Scientist: The target is the chi subunit of DNA polymerase III from Gammaproteobacteria: MGASGYCRYCLESGRAERRNRTSRSAVDGIPAPGLMSKVSFYLLKQDQAVERYVFACRLCEKVFAQGLKVYIHTDTAEQAQYMDDLLWSFRPDSFLPHALIDTEIEEDVTIVIGHGEQHQPGYDVLINLGEEVPSFFSEYPRVAEIVTAADEEKQRGRQRWSSYKEAGAELESHQA

The starting binder is a nanobody: EVQLVESGGGLVQAGGSLRLSCVASGITVERALLAWYRQPPGNERDWVATILRKHLQYADSVKGRFTVSRDNAKNTLYLQMNSLEPEDTATYYCWDDIRRIWGQGTLVTVSS

Numbering each chain sequentially, how does it sit?

Colleague: Every structure and binding effect here is computed, not measured. In the binder's CDR1 loop, Leu33 rests on target Val50 and Leu86, and Arg31 makes a backbone hydrogen bond to target Ser89. CDR2's Leu52, Arg53 and His55 cover the target helix bearing Tyr82, Asp85 and Leu86. In CDR3, Ile98 meets target Phe90, while Asp97 and Arg100 lie by target Glu51. Framework Trp47 touches target Gln48.

Scientist: True or false: Ile98Ala in CDR3 weakens binding.

Colleague: True, it is predicted to be far weaker. Ile98 lies against target Phe90, and with alanine no reliable pose emerges. This particular sequence may depend on that hydrophobic contact.

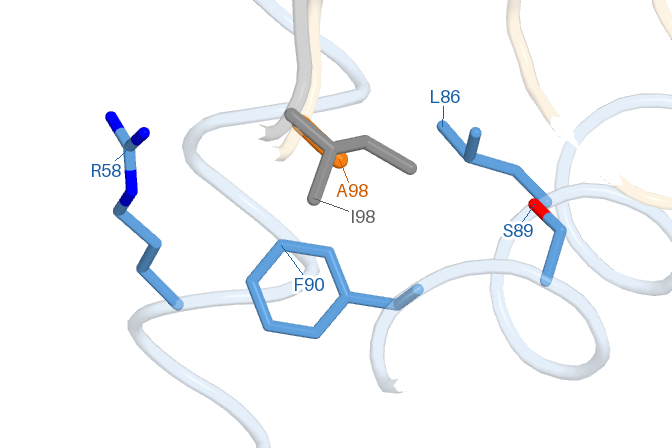
Ile98Ala, with the old side chain gray, the new one orange, and target residues including Arg58 and Phe90 blue. Here and below, any dashes link polar atoms that lie close in one sampled model; the discussion ignores those that don't recur across predictions.

Scientist: Is Asp97Tyr, next door, an improvement over the parent sequence?

Colleague: No, it's a large predicted step backward. It removes a negative charge near target Glu51, which sounds helpful, but the candidate has no dependable pose to explain the loss.

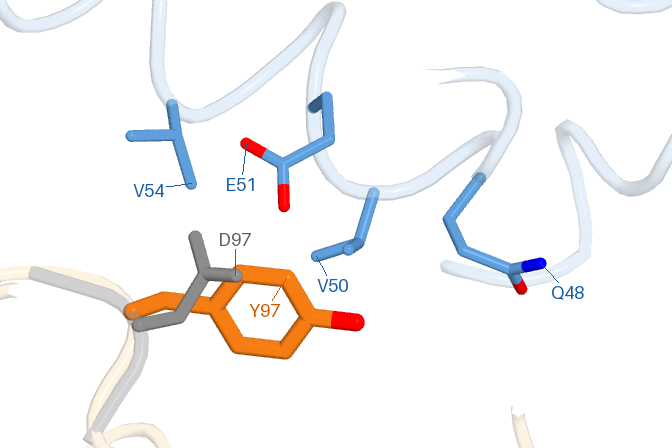
Asp97Tyr laid onto the parent's pose, near target Val50, Glu51 and Val54.

Scientist: Is Arg53Lys/His55Tyr in CDR2 a stronger or weaker binder?

Colleague: Stronger, by prediction, and it becomes the parent sequence. Lys53 keeps arginine's packing against target Asp85 and adds a salt bridge. Tyr55, like histidine, touches target Tyr82 and hydrogen-bonds to Asp85. The new charge pair may help, but neither edit is isolated.

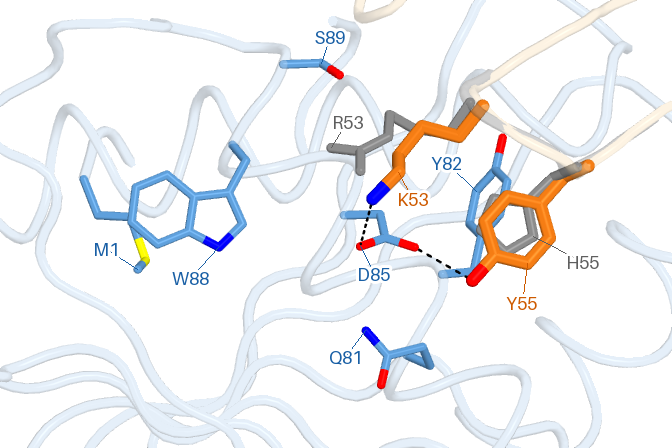
Arg53Lys/His55Tyr beside target Gln81, Tyr82 and Asp85.

Scientist: Is Leu33Thr/Leu52Ile/Ile98Val worse at binding?

Colleague: Yes, it is computed to be much worse, with no trustworthy pose. Each CDR has a hydrophobic contact altered: Leu33 with target Val50 and Leu86, Leu52 with the Tyr82 helix, and Ile98 with Phe90. The blame can't be divided.

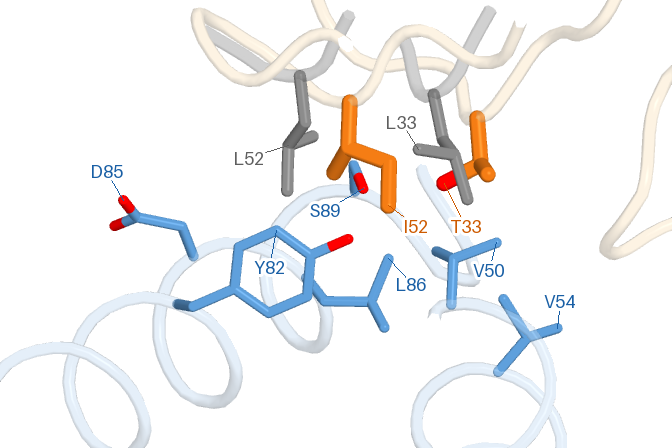
Leu33Thr and Leu52Ile among target Val50, Tyr82, Asp85 and Leu86.

Scientist: True or false: Arg100Ser in CDR3 makes a weaker binder.

Colleague: True, predicted binding weakens. Arg100 forms a salt bridge with target Glu51, though it also sits near the positive Arg58. Serine makes no lasting contact, so it seems to give up an attraction without supplying another.

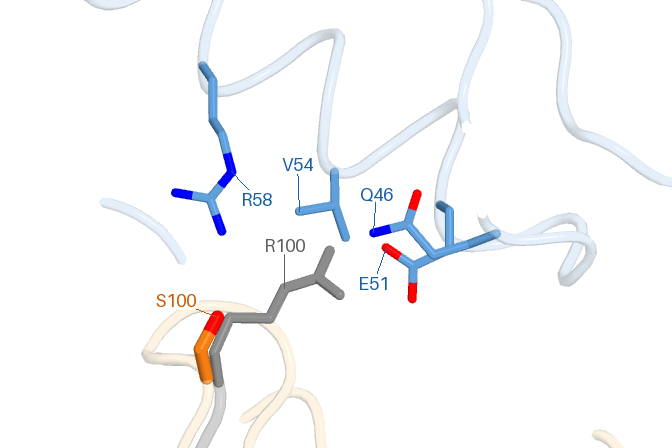
Arg100Ser near target Glu51, Val54 and Arg58.

Scientist: Does Asp97Tyr/Ile98Ala/Arg100Glu improve on the parent sequence?

Colleague: Yes, it's a predicted improvement, and all three CDR3 edits carry forward. Tyr97 trades repulsion from target Glu51 for packing against Val50 and Val54 and a backbone hydrogen bond to Arg58. Ala98 still touches target Phe90 and keeps the backbone bond to Arg58 that Ile98 makes in the parent. Glu100 gives up the Glu51 salt bridge and only grazes Arg58, but no longer repels it. Two of these edits do badly alone in the starting design, so their value apparently depends on the surrounding sequence.

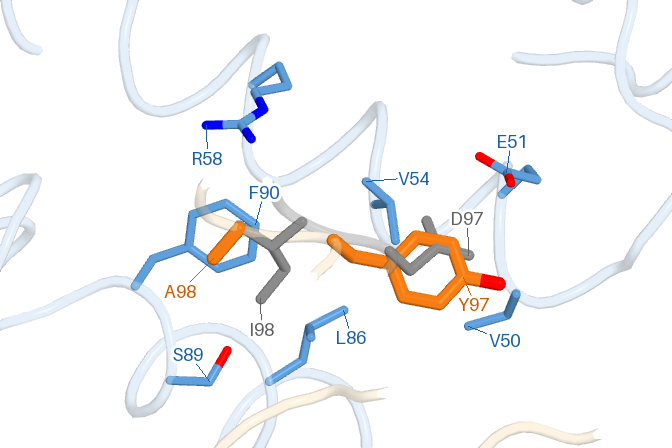
Asp97Tyr and Ile98Ala with target Val50, Val54, Arg58 and Phe90.

Scientist: Is Leu33Ala in CDR1 stronger or weaker?

Colleague: Stronger in the predictions, making it the new parent sequence. Leucine presses against target Val50 and Leu86, whereas alanine just brushes Leu86 and Ser89. Less contact doesn't itself explain a gain; perhaps the small side chain lets neighbouring loops settle better.

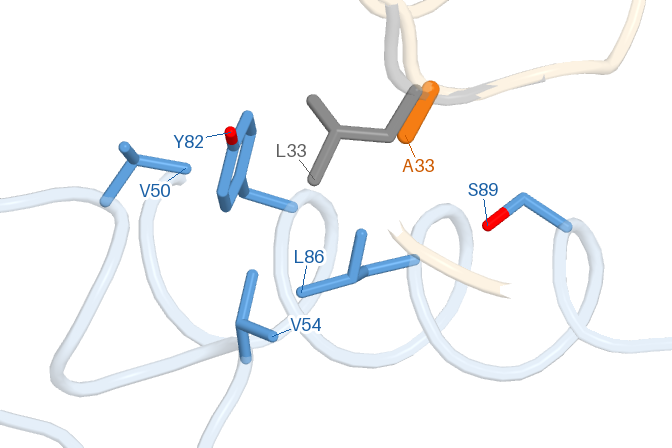
Leu33Ala facing target Val50, Leu86 and Ser89.

Scientist: Does Leu52Ile/Tyr97Trp/Glu100Gln bind worse than that?

Colleague: Yes, it is expected to be far worse, and its pose is uncertain. In this parent, Leu52 lies on the target's Tyr82 helix, Tyr97 covers Val54, and Glu100 now forms a salt bridge with Arg58. Altered branching, a larger ring or the lost charge could each hurt.

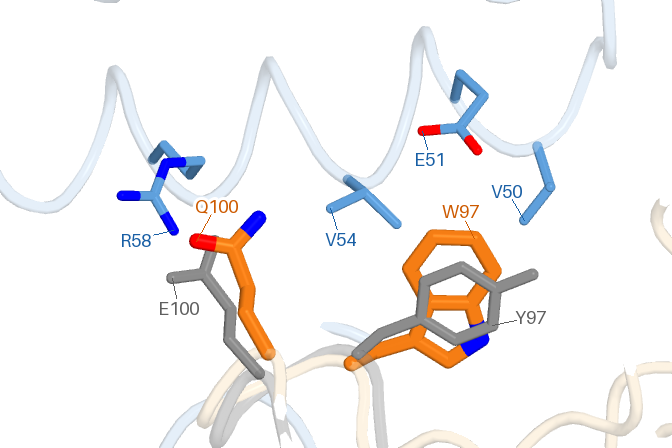
Tyr97Trp and Glu100Gln beside target Glu51, Val54 and Arg58.

Scientist: True or false: Ala32Thr/Ala33Asn/Arg99His weakens binding.

Colleague: True, the predicted drop is large, and no convincing pose remains. Both CDR1 alanines, which skim target Ser89, become larger and more polar. In the parent's CDR3, Arg99 hydrogen-bonds to the backbone of target Ser89 and Arg91 and pairs with Asp93. Histidine, shorter and mostly neutral, probably can't do the same.

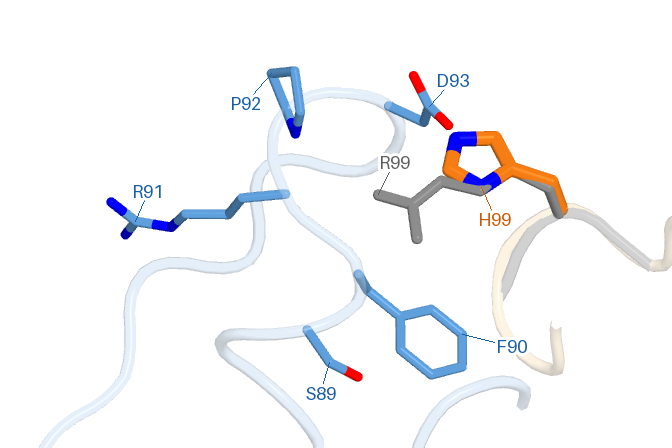
Arg99His laid onto the parent's pose, by target Ser89, Arg91 and Asp93.

Scientist: Is Tyr55Trp/Tyr97Glu an improvement?

Colleague: No, modelled binding falls sharply. Tyr55 in this parent touches only target Tyr82; tryptophan adds Glu78, Gln81 and Asp85, with a hydrogen bond to the last. Glu97 retains the contacts with target Val54 and Arg58 but brings a negative charge near Glu51, and binder Arg99 loses its bond to Ser89. Those costs may outweigh the wider packing.

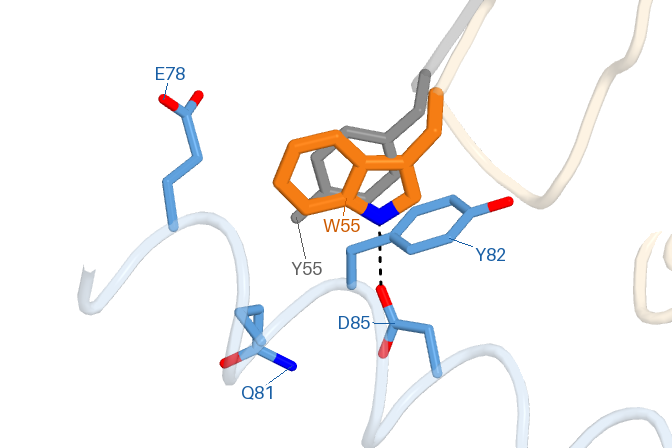
Tyr55Trp against target Glu78, Gln81, Tyr82 and Asp85.

Scientist: Is Leu52Ile/Glu100Asp stronger or weaker?

Colleague: Much weaker, as computed, with no settled pose. Isoleucine branches nearer the backbone and may fit poorly against target Tyr82, Asp85 and Leu86, while the shorter aspartate may not reach target Arg58. Either could be responsible.

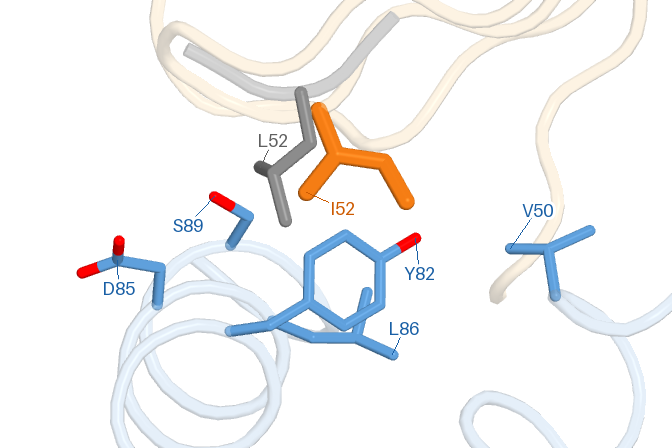
Leu52Ile beside target Tyr82, Asp85 and Leu86.

Scientist: Is Ala32Ser/Tyr55Ile/Tyr97Glu worse than the parent sequence?

Colleague: Yes, far worse by prediction. It removes the rings resting on target Tyr82 and Val54 and adds a hydroxyl near Ser89. Glu97 might again repel target Glu51, but this candidate can't be placed reliably.

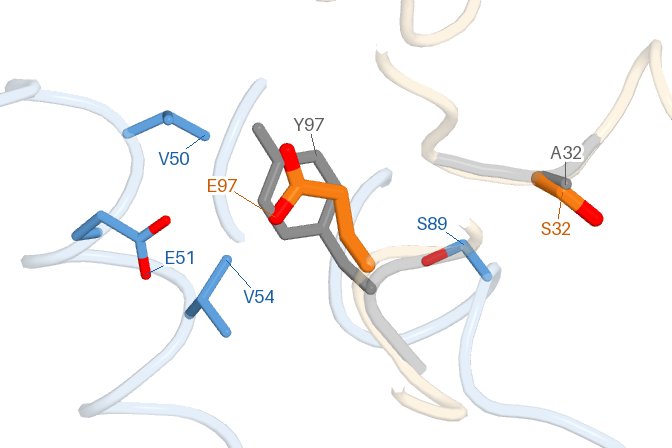
Ala32Ser and Tyr97Glu laid onto the parent's pose, with target Glu51, Val54 and Ser89.

Scientist: True or false: Tyr55His/Ala98Ile, restoring two starting residues, weakens binding.

Colleague: True, it is predicted to be much weaker. His55 still touches target Tyr82 and adds a hydrogen bond to Asp85, while Ile98 keeps alanine's contacts. Elsewhere, binder Arg31 regains its bond to Ser89, but Lys53 loses its salt bridge, and Tyr97 leaves target Val54 and Arg58 for Glu51. The harm seems to come through neighbouring residues.

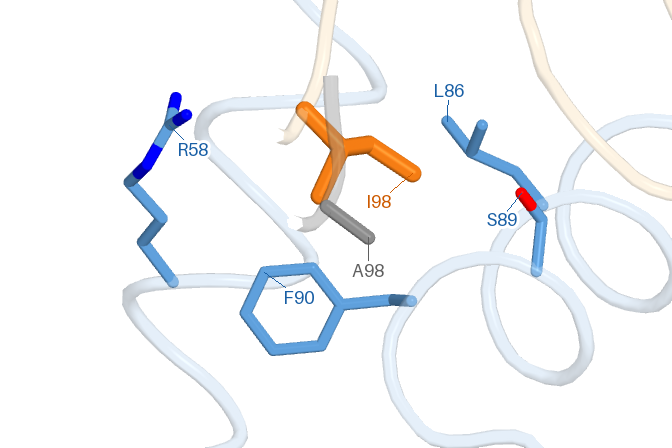
Ala98Ile near target Arg58, Ser89 and Phe90.

Scientist: Is Ala33Phe in CDR1 an improvement?

Colleague: No, it's a big step backward in computed binding. The ring reaches target Val50, Val54 and Leu86, far more than alanine does, but binder Ala98 and Arg99 lose their hydrogen bonds to Arg58 and Ser89, respectively. Since alanine also beats leucine, bulk here probably hinders CDR3's fit.

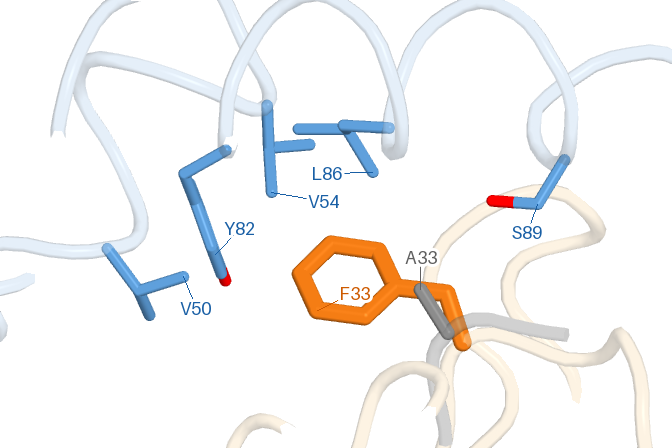
Ala33Phe among target Val50, Val54 and Leu86.

Scientist: Is Thr50Ile/Tyr55Phe/Ala98Ser stronger or weaker?

Colleague: Far weaker in the predictions. Binder Thr50, in CDR2, only grazes target Val50 and becomes bulkier. The ring on target Tyr82 loses its hydroxyl, and a polar serine replaces the alanine against Phe90. Without a credible pose, the cause stays open.

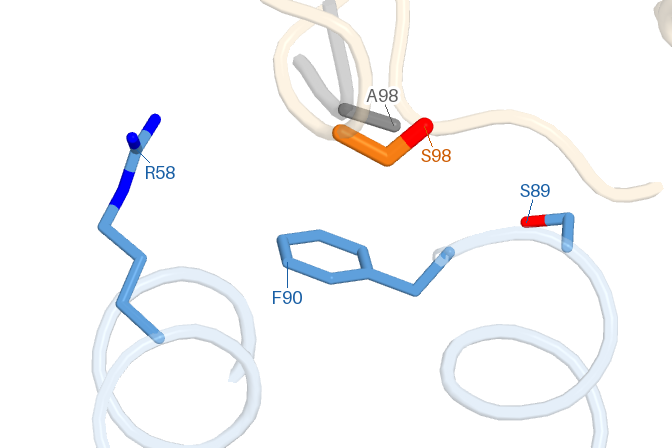
Ala98Ser beside target Arg58, Ser89 and Phe90.

Scientist: Is Thr50Val/Tyr55Phe/Arg99Leu worse at binding?

Colleague: Yes, it is modelled as far worse, and the pose shifts. The new valine and phenylalanine both meet target Val50, and Phe55 adds a backbone hydrogen bond to Tyr82. Binder Arg31 and Lys53 gain contacts, while Leu52 leaves target Asp85. Leu99 merely rests on target Pro92, giving up arginine's bonds to Ser89, Arg91 and Asp93. That loss is a plausible cause, though not isolated.

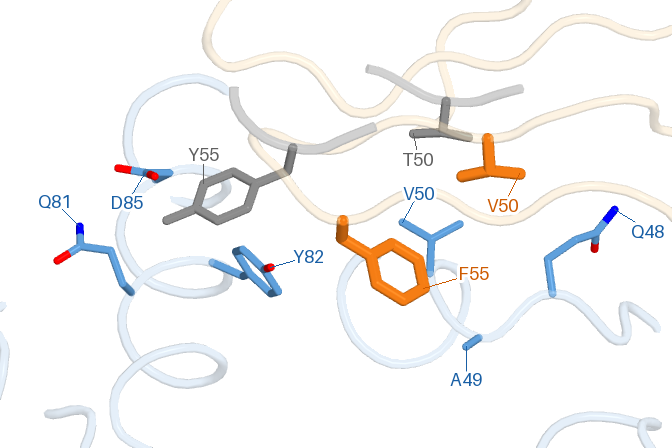
Thr50Val and Tyr55Phe with target Val50, Tyr82 and Asp85.

Scientist: Which candidate is best overall?

Colleague: The one carrying Leu33Ala/Arg53Lys/His55Tyr/Asp97Tyr/Ile98Ala/Arg100Glu, which has a confidently modelled interface and is predicted to bind far better than the start: EVQLVESGGGLVQAGGSLRLSCVASGITVERAALAWYRQPPGNERDWVATILKKYLQYADSVKGRFTVSRDNAKNTLYLQMNSLEPEDTATYYCWDYAREIWGQGTLVTVSS

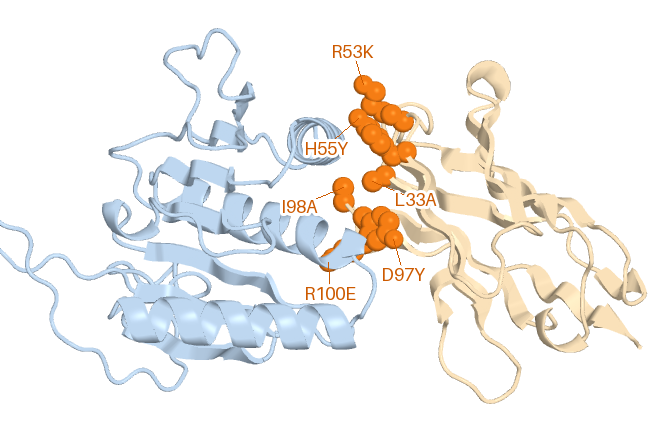
The final complex, with the target pale blue, the binder pale orange and side chains that differ from the start as orange spheres.

Scientist: So what does this target want from a binder?

Colleague: The predictions favor an interface carried by CDR2 and CDR3, with framework Trp47 on target Gln48. In CDR2, that means leucine at 52 against the target's Tyr82 helix, a positive lysine at 53 for Asp85, and tyrosine at 55 on Tyr82. In CDR3, it means tyrosine at 97 over target Val54, a small alanine at 98 against Phe90, arginine at 99 for Asp93 and the nearby backbone, and glutamate at 100 for Arg58. Most of these preferences come from combined edits, so they are best treated as a set.

The predictions disfavor bulk at binder position 33, even when it adds contacts. Candidates that introduce isoleucine at 52 or glutamate at 97, or that replace Arg99, also fare badly, though always alongside other edits.